# Substitutions in an antibody Fv designed against a putative DNA-binding protein

The target, a putative DNA-binding protein or one domain of it: MKHPLDNKTVDWCEEEFKSHIAIFERFAKVIQVVRTTPVATTREVQKKALPDLSRRSVQRYIKELIDAGYLKRHEKKDPMGTRLYPTEKVNELLGGAA

The starting Fv: VH: EVKLLESGPGLVQPSQTLSLTCTVSGFSLTDYGVSWVRQPPGKGLEWIAAIYYDGDKDYNSALKSRLSINRDTSKSQVFLKMNSLQTEDTAIYFCTREHGLRGLDYWGPGTMVTVSS VL: DIQMTQSPPSLSASLGDKVTITCQASQDISIELAWYQQKPGKAPRQLIRYVTFLSLGTPSRFSGSGSGRDFSFSISNVASEDIASYYCLQNQVPFTFGAGTKLEIK

Here is the predicted structure of the unmutated complex.
């Protein structure tokens, strides 16, 4: 006789990995746009990296990358809006030349 | 330790203005946003307003014409004002912390606001 | 604005049951969905974010699934401490809670 737990599915584990991969892809797309766009603002990141997400959702991903040290904001007020640029941590992650 | 604490008048008359304060500690308002969420007695949760780490604001569209959210980052306080109160605005009002992908992760205990003659 | 249709509005279970609650968004919200628990007289507590990601301190018997517009939340092996109301929350266009599901134990 099988125990009830022997038939439990682990399909929720596969769903969890899908969410992790989706979030990773979003972070990767944001970093790539900021690295390759001369004037990278939240609007440019939204349009080029994450066009299916709202401006506020995009800002949440940007905030996480800033807090983790991958991106930083332009500290001076700028009439063209807040600019983003990659930090040295992006070069360390992606194998930049010394 | 992250803490949020709501304060307000308790009892207010219809047509008056509600003023609520959320006092925070254990984090900076320049790093984290704050949302207000209300819950009428026996009813569900309703998000009503947010002020984010960068000072940007959002309001529940049904309530927007009556709402104002502001903050004083040096005092670690967030303020919510709601004009033209009605009895239907009777609720527990919570403030809660918002940051990036962490969502609404820490909540105050809530303050009861009763709108009655 | 995004509406969240949560069902059922209430649910009665025996200890050890598996229960499932659903939320449907009025438009595609990808994976921008969280689940909250509120015990009587207490503030809400985040259980799950981004559909499947357990928040710190959430027991592994809680789970979530779905994407796009259709989302599910399940509790395996329901315990007495699970007596609460449960809410989904979308955070794509600021925030919208579902109407809630009250879980009672028989």
């Amino acid at each position: 006789m099988k125990h009830p737990l022997d038939n439990k599915t682990v399909d929720w584990c596969e769903e969890e990995f899908k969410s992790h991969i989706a979030i990773f892809e979003r972070f990767a797309k944001v970093i790539q746009v900021v690295r390759t766009t001369p004037v990278a603002t939240t609007r440019e990141v939204q349009k080029k990296a994450l066009p299916d997400l709202s401006r506020r959702s995009v800002q949440r991903y940007i905030k996480e990358l800033i807090d983790a040290g991958y991106l930083k904001r332009h500290e001076k007020k700028d009439p063209m809006g807040t600019r983003l640029y990659p930090t040295e941590k992006v070069n360390e992650l992606l194998g930049g030349a010394a | 330790e992250v803490k949020l604490l709501e304060s307000g008048p308790g009892l207010v008359q219809p047509s008056q203005t509600l003023s609520l304060t959320c006092t925070v500690s254990g984090f900076s308002l320049t790093d984290y946003g704050v949302s207000w969420v209300r819950q009428p007695p026996g009813k569900g949760l309703e998000w009503i307003a947010a002020i984010y780490y960068d000072g940007d604001k959002d309001y529940n569209s049904a309530l927007k014409s009556r709402l104002s959210i502001n903050r004083d980052t040096s005092k670690s306080q967030v303020f919510l004002k709601m004009n033209s109160l009605q009895t239907e605005d009777t609720a527990i009002y919570f403030c809660t912390r918002e940051h990036g992908l962490r969502g609404l992760d820490y909540w105050g205990p809530g303050t009861m606001v009763t709108v009655s003659s | 604005d995004i509406q969240m249709t949560q069902s059922p509005p209430s649910l009665s279970a025996s200890l050890g049951d598996k229960v499932t609650i659903t939320c449907q968004a009025s438009q595609d919200i990808s994976i921008e969905l969280a689940w909250y628990q509120q015990k009587p007289g207490k503030a809400p507590r985040q259980l799950i974010r981004y559909v499947t990601f357990l928040s710190l301190g959430t027991p592994s018997r809680f789970s979530g699934s779905g994407s796009g517009r259709d989302f599910s939340f399940s509790i395996s092996n329901v315990a007495s401490e699970d007596i609460a109301s449960y809410y989904c929350l979308q955070n794509q266009v600021p925030f919208t809670f579902g109407a809630g599901t009250k879980l009672e134990i028989k």

The site was mostly helical, with Trp12 to Phe27 on one side and Asp52 to Asp67, plus Arg73, on the other. HC and LC mark the binder's heavy and light chains, each numbered sequentially; residues without a prefix are the target's. All structures and outcomes here are model predictions, and experiments might show otherwise. Each variant was built on the baseline, the best design up to that point.

## 1. HC Asp56Glu + HC Glu98Thr

With HC Asp56Glu + HC Glu98Thr in place, the binder was predicted to bind far worse. HC Asp56 (CDR-H2) had formed salt bridges with Arg55 and Arg56, and HC Glu98 (CDR-H3) with Arg60. The variant could not be placed reliably on the target. Lengthening one acid or removing the other may have upset these charge pairs.

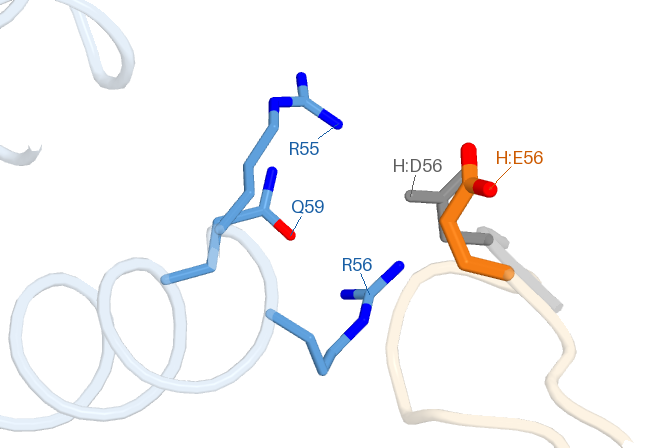
HC Asp56Glu near Arg55, Arg56 and Gln59, with the old side chain gray, the new one orange and target residues blue. The close-ups each come from a single predicted structure, whose polar contacts are dashed; the text goes by what most predictions agree on, which may be fewer bonds.

## 2. LC Thr52Ala + LC Gln92His + LC Phe95Tyr

Against the target, LC Thr52Ala + LC Gln92His + LC Phe95Tyr made for a better predicted binder. LC Ala52 (CDR-L2) still met Glu15 and added a backbone hydrogen bond to Ser19. In CDR-L3, LC His92 kept the Leu53 contact and backbone bonds to Ser54 and Ser57 but lost glutamine's side-chain bonds, while LC Tyr95 still only grazed Arg60. The HC Glu98 bridge also disappeared, so the contacts did not readily explain the gain. This became the baseline.

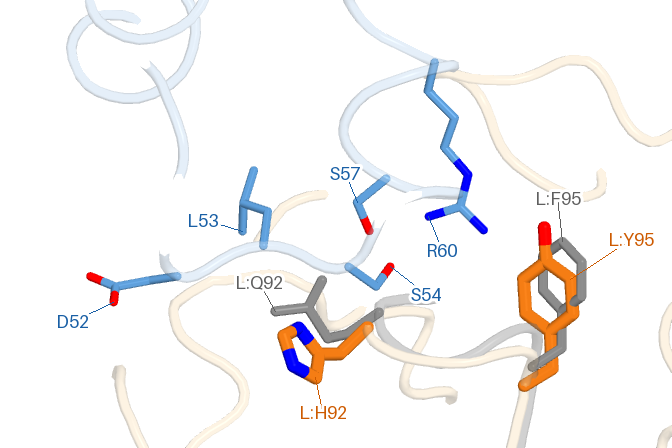
LC Gln92His and LC Phe95Tyr with Asp52, Leu53, Ser54, Ser57 and Arg60.

## 3. HC Leu101Arg + LC Asn91Glu

Relative to the baseline, HC Leu101Arg + LC Asn91Glu seemed to strongly disfavor the modelled complex. HC Leu101 (CDR-H3) had nestled among Phe27, Arg60, Tyr61 and Glu64, and LC Asn91 (CDR-L3) had rested against Arg60. No dependable arrangement emerged, perhaps because burying new charges there was costly.

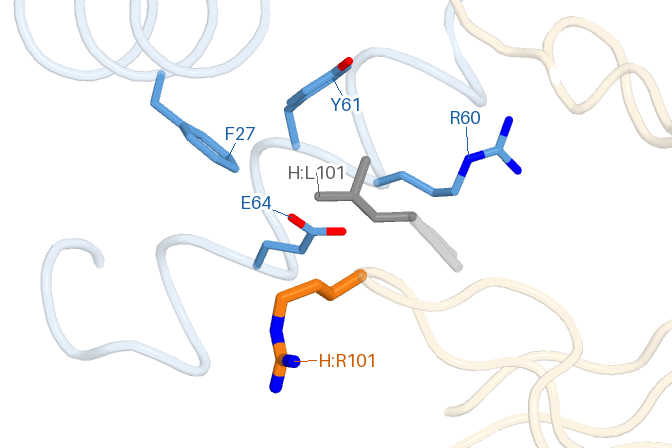
HC Leu101Arg among Phe27, Arg60, Tyr61 and Glu64.

## 4. HC Tyr32Phe + LC Tyr50Met

Carrying HC Tyr32Phe + LC Tyr50Met, the binder was expected to bind much worse. HC Phe32 (CDR-H1) lost a marginal contact with Lys63. LC Met50 (CDR-L2) still met Ile23, but the backbone bonds from LC positions 50 and 52 to Ser19 vanished. Salt bridges gained to Arg60 and Glu64 apparently did not compensate.

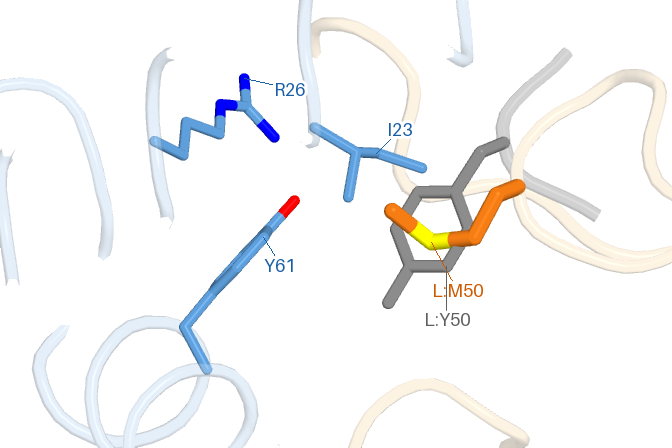
LC Tyr50Met beside Ile23, Arg26 and Tyr61.

## 5. LC Glu32Trp + LC His92Asn

LC Glu32Trp + LC His92Asn made for a far worse binder in the prediction. LC Glu32 (CDR-L1) had paired with Arg26, and both original residues had touched Leu53. The variant found no convincing position. Trading a complementary charge for a bulky ring was a plausible cause, though LC Asn92 may have contributed.

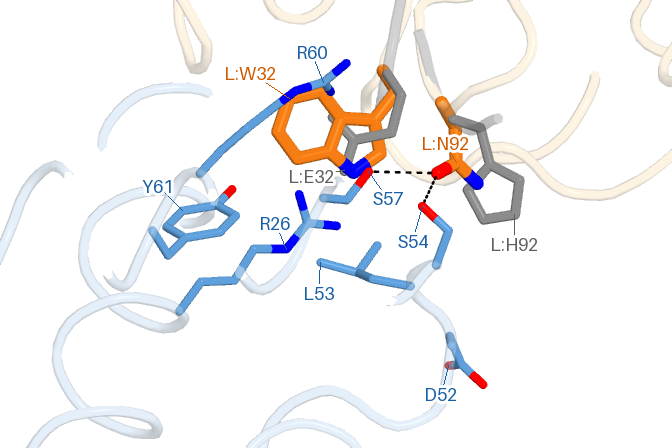
LC His92Asn and LC Glu32Trp with Arg26, Asp52, Leu53, Ser54, Ser57, Arg60 and Tyr61.

## 6. HC Leu101Ala + LC Tyr50Phe

Compared with the baseline, HC Leu101Ala + LC Tyr50Phe appeared to weaken predicted binding sharply. The model settled on no clear complex. Alanine would leave much of the space by Phe27 and Tyr61 empty, probably a greater loss than the hydroxyl of LC Tyr50 near Ile23.

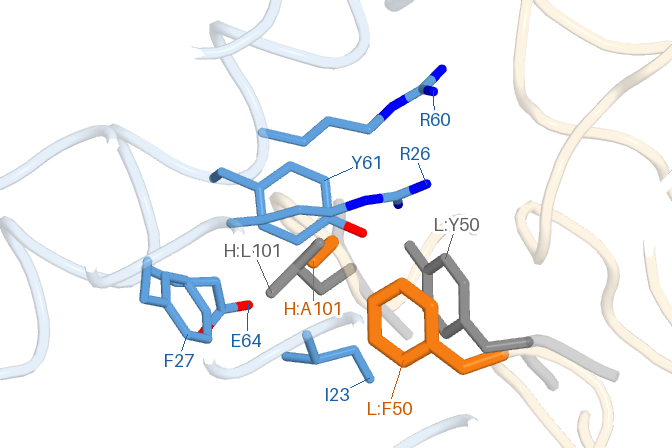
HC Leu101Ala and LC Tyr50Phe with Ile23, Arg26, Phe27, Arg60, Tyr61 and Glu64.

## 7. HC Gly100Trp + LC Leu54Arg

With HC Gly100Trp + LC Leu54Arg, computed binding was far worse. HC Gly100 (CDR-H3) had skimmed Arg60, and LC Leu54 (CDR-L2) had lain against Trp12. The new placement was too uncertain to read. Tryptophan might have crowded the loop, or the arginine might have been unwelcome.

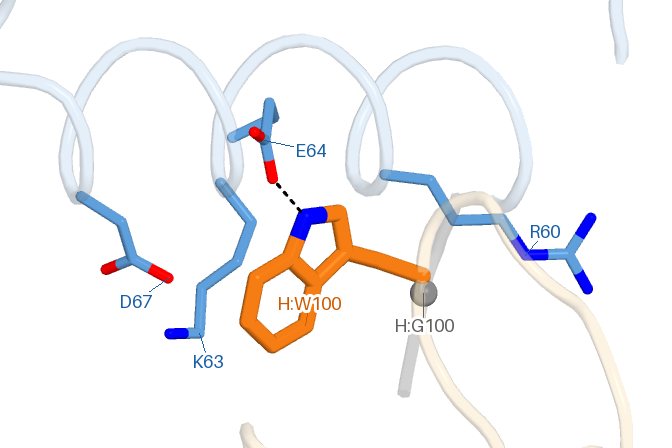
HC Gly100Trp near Arg60, Lys63, Glu64 and Asp67.

## 8. LC Phe53Ile + LC Leu54Arg

Against the target, LC Phe53Ile + LC Leu54Arg gave a better modelled binder. LC Ile53 extended phenylalanine's His20 contact to Glu16 and Ser19. LC Arg54 stayed against Trp12 while adding a salt bridge and backbone bond to Glu16, suiting this acidic patch. The HC Glu98 bridge to Arg60 returned, although LC Ala52 lost its Ser19 bond. Both substitutions entered the baseline, and their showing suggested that tryptophan had been the problem in variant 7.

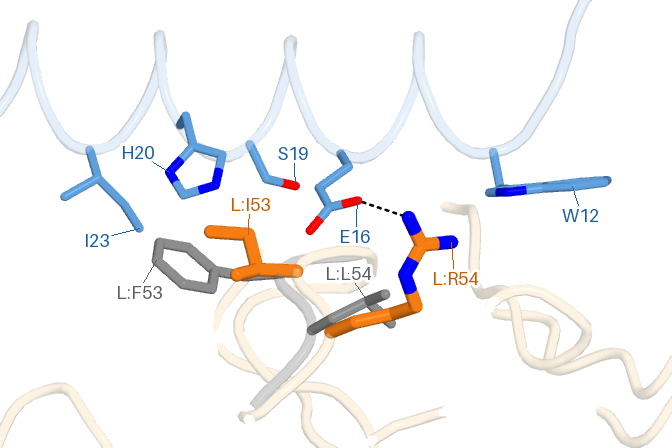
LC Phe53Ile and LC Leu54Arg with Trp12, Glu16, Ser19, His20 and Ile23.

## 9. HC Tyr52Glu + LC Tyr50Thr

Relative to the baseline, HC Tyr52Glu + LC Tyr50Thr seemed to disfavor the predicted complex. HC Glu52 (CDR-H2) added a salt bridge to tyrosine's contact with Arg56, and LC Thr50 kept the Ser19 and Ile23 contacts. These changes did not explain the decline, though losing broad aromatic surfaces might.

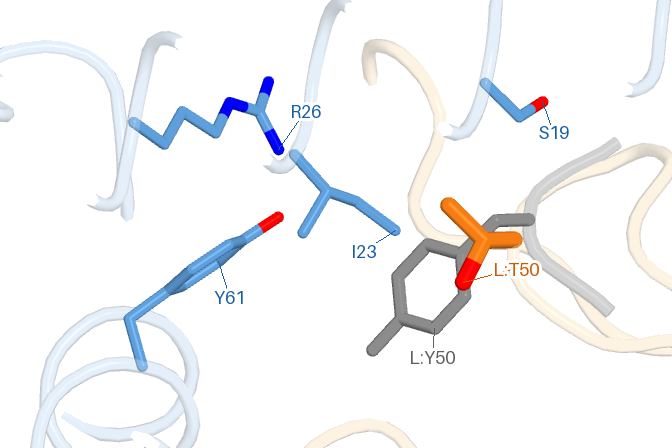
LC Tyr50Thr beside Ser19, Ile23, Arg26 and Tyr61.

## 10. HC Tyr32Leu + LC Ser30Phe

With HC Tyr32Leu + LC Ser30Phe in place, the binder was expected to bind about the same. HC Leu32 no longer brushed Lys63, and LC Phe30 (CDR-L1) exchanged a hydrogen bond to Arg26 for contact with Asp52. Both positions looked tolerant, unless their effects cancelled. The baseline was kept.

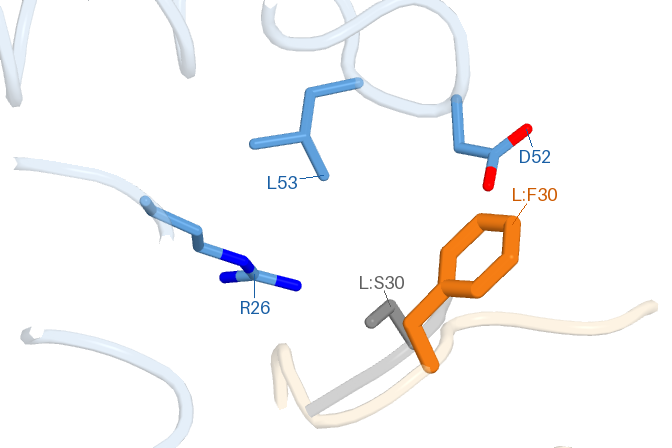
LC Ser30Phe near Arg26, Asp52 and Leu53.

## 11. LC Tyr50Met + LC Tyr95Lys

LC Tyr50Met + LC Tyr95Lys made for a worse predicted binder. LC Met50 retained the Ser19 and Ile23 contacts this time. However, LC Lys95 brought a positive charge near Arg60, a likely repulsion, and LC His92 lost its contacts with Leu53 and Ser54.

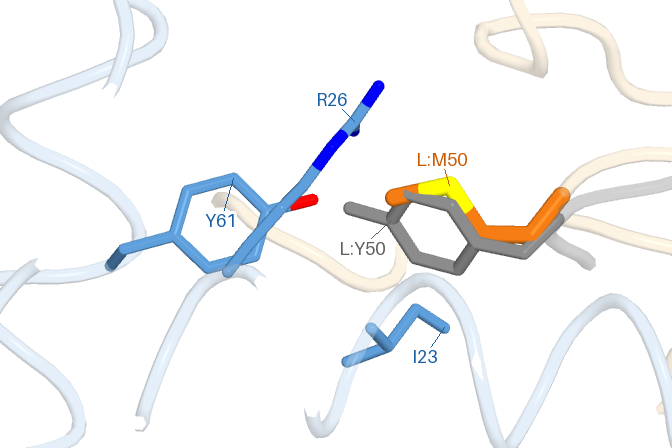
LC Tyr50Met with Ile23, Arg26 and Tyr61.

## 12. HC Asp58Thr + LC Tyr50Phe + LC Val93Ile

Next to the baseline, HC Asp58Thr + LC Tyr50Phe + LC Val93Ile seemed to leave modelled binding about unchanged, and the variant was not adopted. HC Thr58 (CDR-H2) gave up a salt bridge to Arg56, which LC Ile93 (CDR-L3) now touched, and LC His92 slipped from Leu53 and Ser54. LC Phe50 preserved tyrosine's contacts, pointing to HC Leu101Ala as the likelier liability in variant 6.

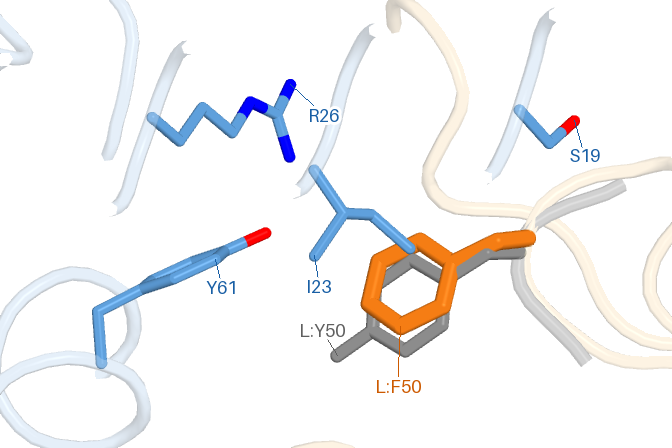
LC Tyr50Phe beside Ser19, Ile23, Arg26 and Tyr61.

## 13. HC Tyr32Asp + HC Gly103Pro

With HC Tyr32Asp + HC Gly103Pro, the binder was predicted to bind better. The direct contacts did not explain why: HC Asp32 sat near the similarly charged Asp67, and HC Pro103 (CDR-H3) only grazed Arg60. Elsewhere, HC Tyr53 reached Arg73, HC Asp56 bridged to Arg55, and HC Leu101 reached Ile23. Proline may have steadied the loop, but was not tested alone. The pair joined the baseline.

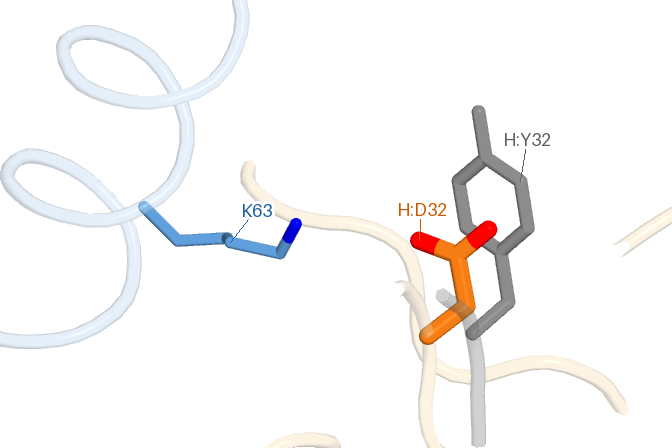
HC Tyr32Asp near Lys63.

## 14. HC Gly100Gln + LC Arg54Gln

Against the target, HC Gly100Gln + LC Arg54Gln produced a worse computed binder. HC Gln100 pressed against Arg60, Lys63 and Glu64, which glycine had only skimmed, while HC Leu101 lost Ile23. LC Gln54 kept the backbone bond to Glu16 but lacked the salt bridge and the Trp12 contact. Either substitution could have been responsible.

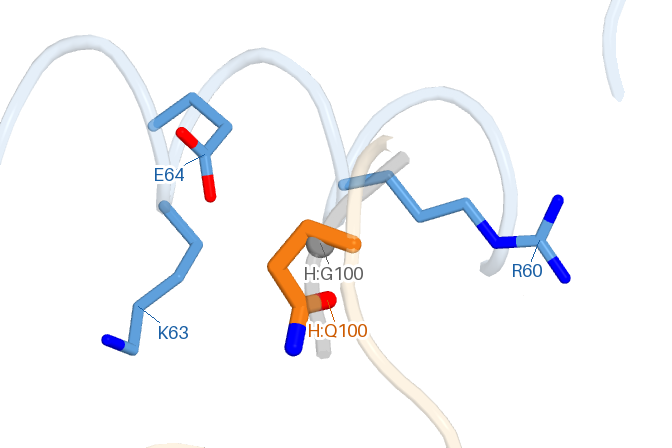
HC Gly100Gln with Arg60, Lys63 and Glu64.

## 15. HC Asp54Gly + HC Gly100Arg

Relative to the baseline, HC Asp54Gly + HC Gly100Arg seemed to greatly disfavor the predicted complex. HC Gly54 (CDR-H2) lost faint contacts with Gln59 and Arg73. HC Arg100 bridged to Glu64 and Asp67, but also put its charge beside Lys63. HC Asp31 lost its Lys63 bond and HC Leu101 its Ile23 contact, suggesting that the added bulk shifted the loops.

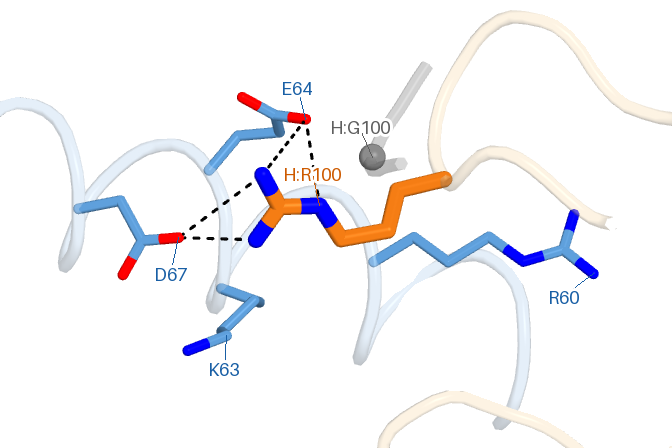
HC Gly100Arg among Arg60, Lys63, Glu64 and Asp67.

## What the target wants from a binder

Variant 13 was the best design, with far better predicted binding than the start and a confidently modelled interface. It carried HC Tyr32Asp + HC Gly103Pro and LC Thr52Ala + LC Phe53Ile + LC Leu54Arg + LC Gln92His + LC Phe95Tyr.

Its sequence: VH: EVKLLESGPGLVQPSQTLSLTCTVSGFSLTDDGVSWVRQPPGKGLEWIAAIYYDGDKDYNSALKSRLSINRDTSKSQVFLKMNSLQTEDTAIYFCTREHGLRPLDYWGPGTMVTVSS VL: DIQMTQSPPSLSASLGDKVTITCQASQDISIELAWYQQKPGKAPRQLIRYVAIRSLGTPSRFSGSGSGRDFSFSISNVASEDIASYYCLQNHVPYTFGAGTKLEIK

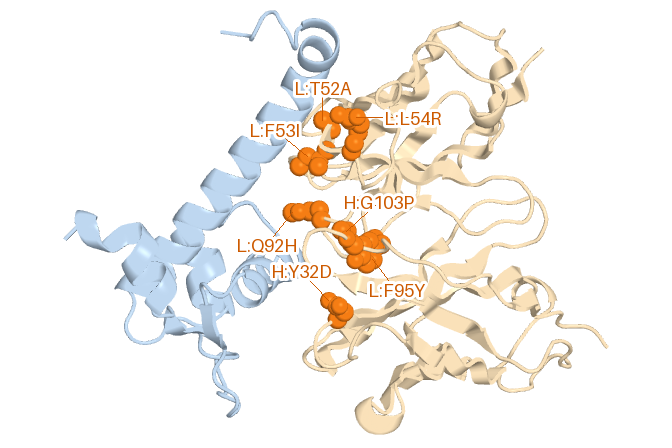
The whole final complex, with the target pale blue, the binder pale orange and the substituted side chains as orange spheres.

Because substitutions always came in groups, preferences at single positions remain inferences. The predictions favored a leucine-sized hydrophobe at HC 101, among Ile23, Phe27 and Tyr61, and an aromatic ring at LC 50 against Ile23. They favored acids facing the target's arginines: HC Asp56 for Arg55 and Arg56, HC Glu98 for Arg60, and LC Glu32 for Arg26. On the other side of the site, they favored LC Ile53 by His20 and LC Arg54 by Trp12 and Glu16. LC His92 at the Leu53–Ser54 loop and LC Tyr95, finally hydrogen-bonded to Arg60, rounded out the interface.

The predictions argued against replacing glycine at HC 100 with larger residues, shrinking or charging HC 101, and placing lysine at LC 95 near Arg60. New salt bridges did not guarantee better predicted binding, as variants 9 and 15 showed.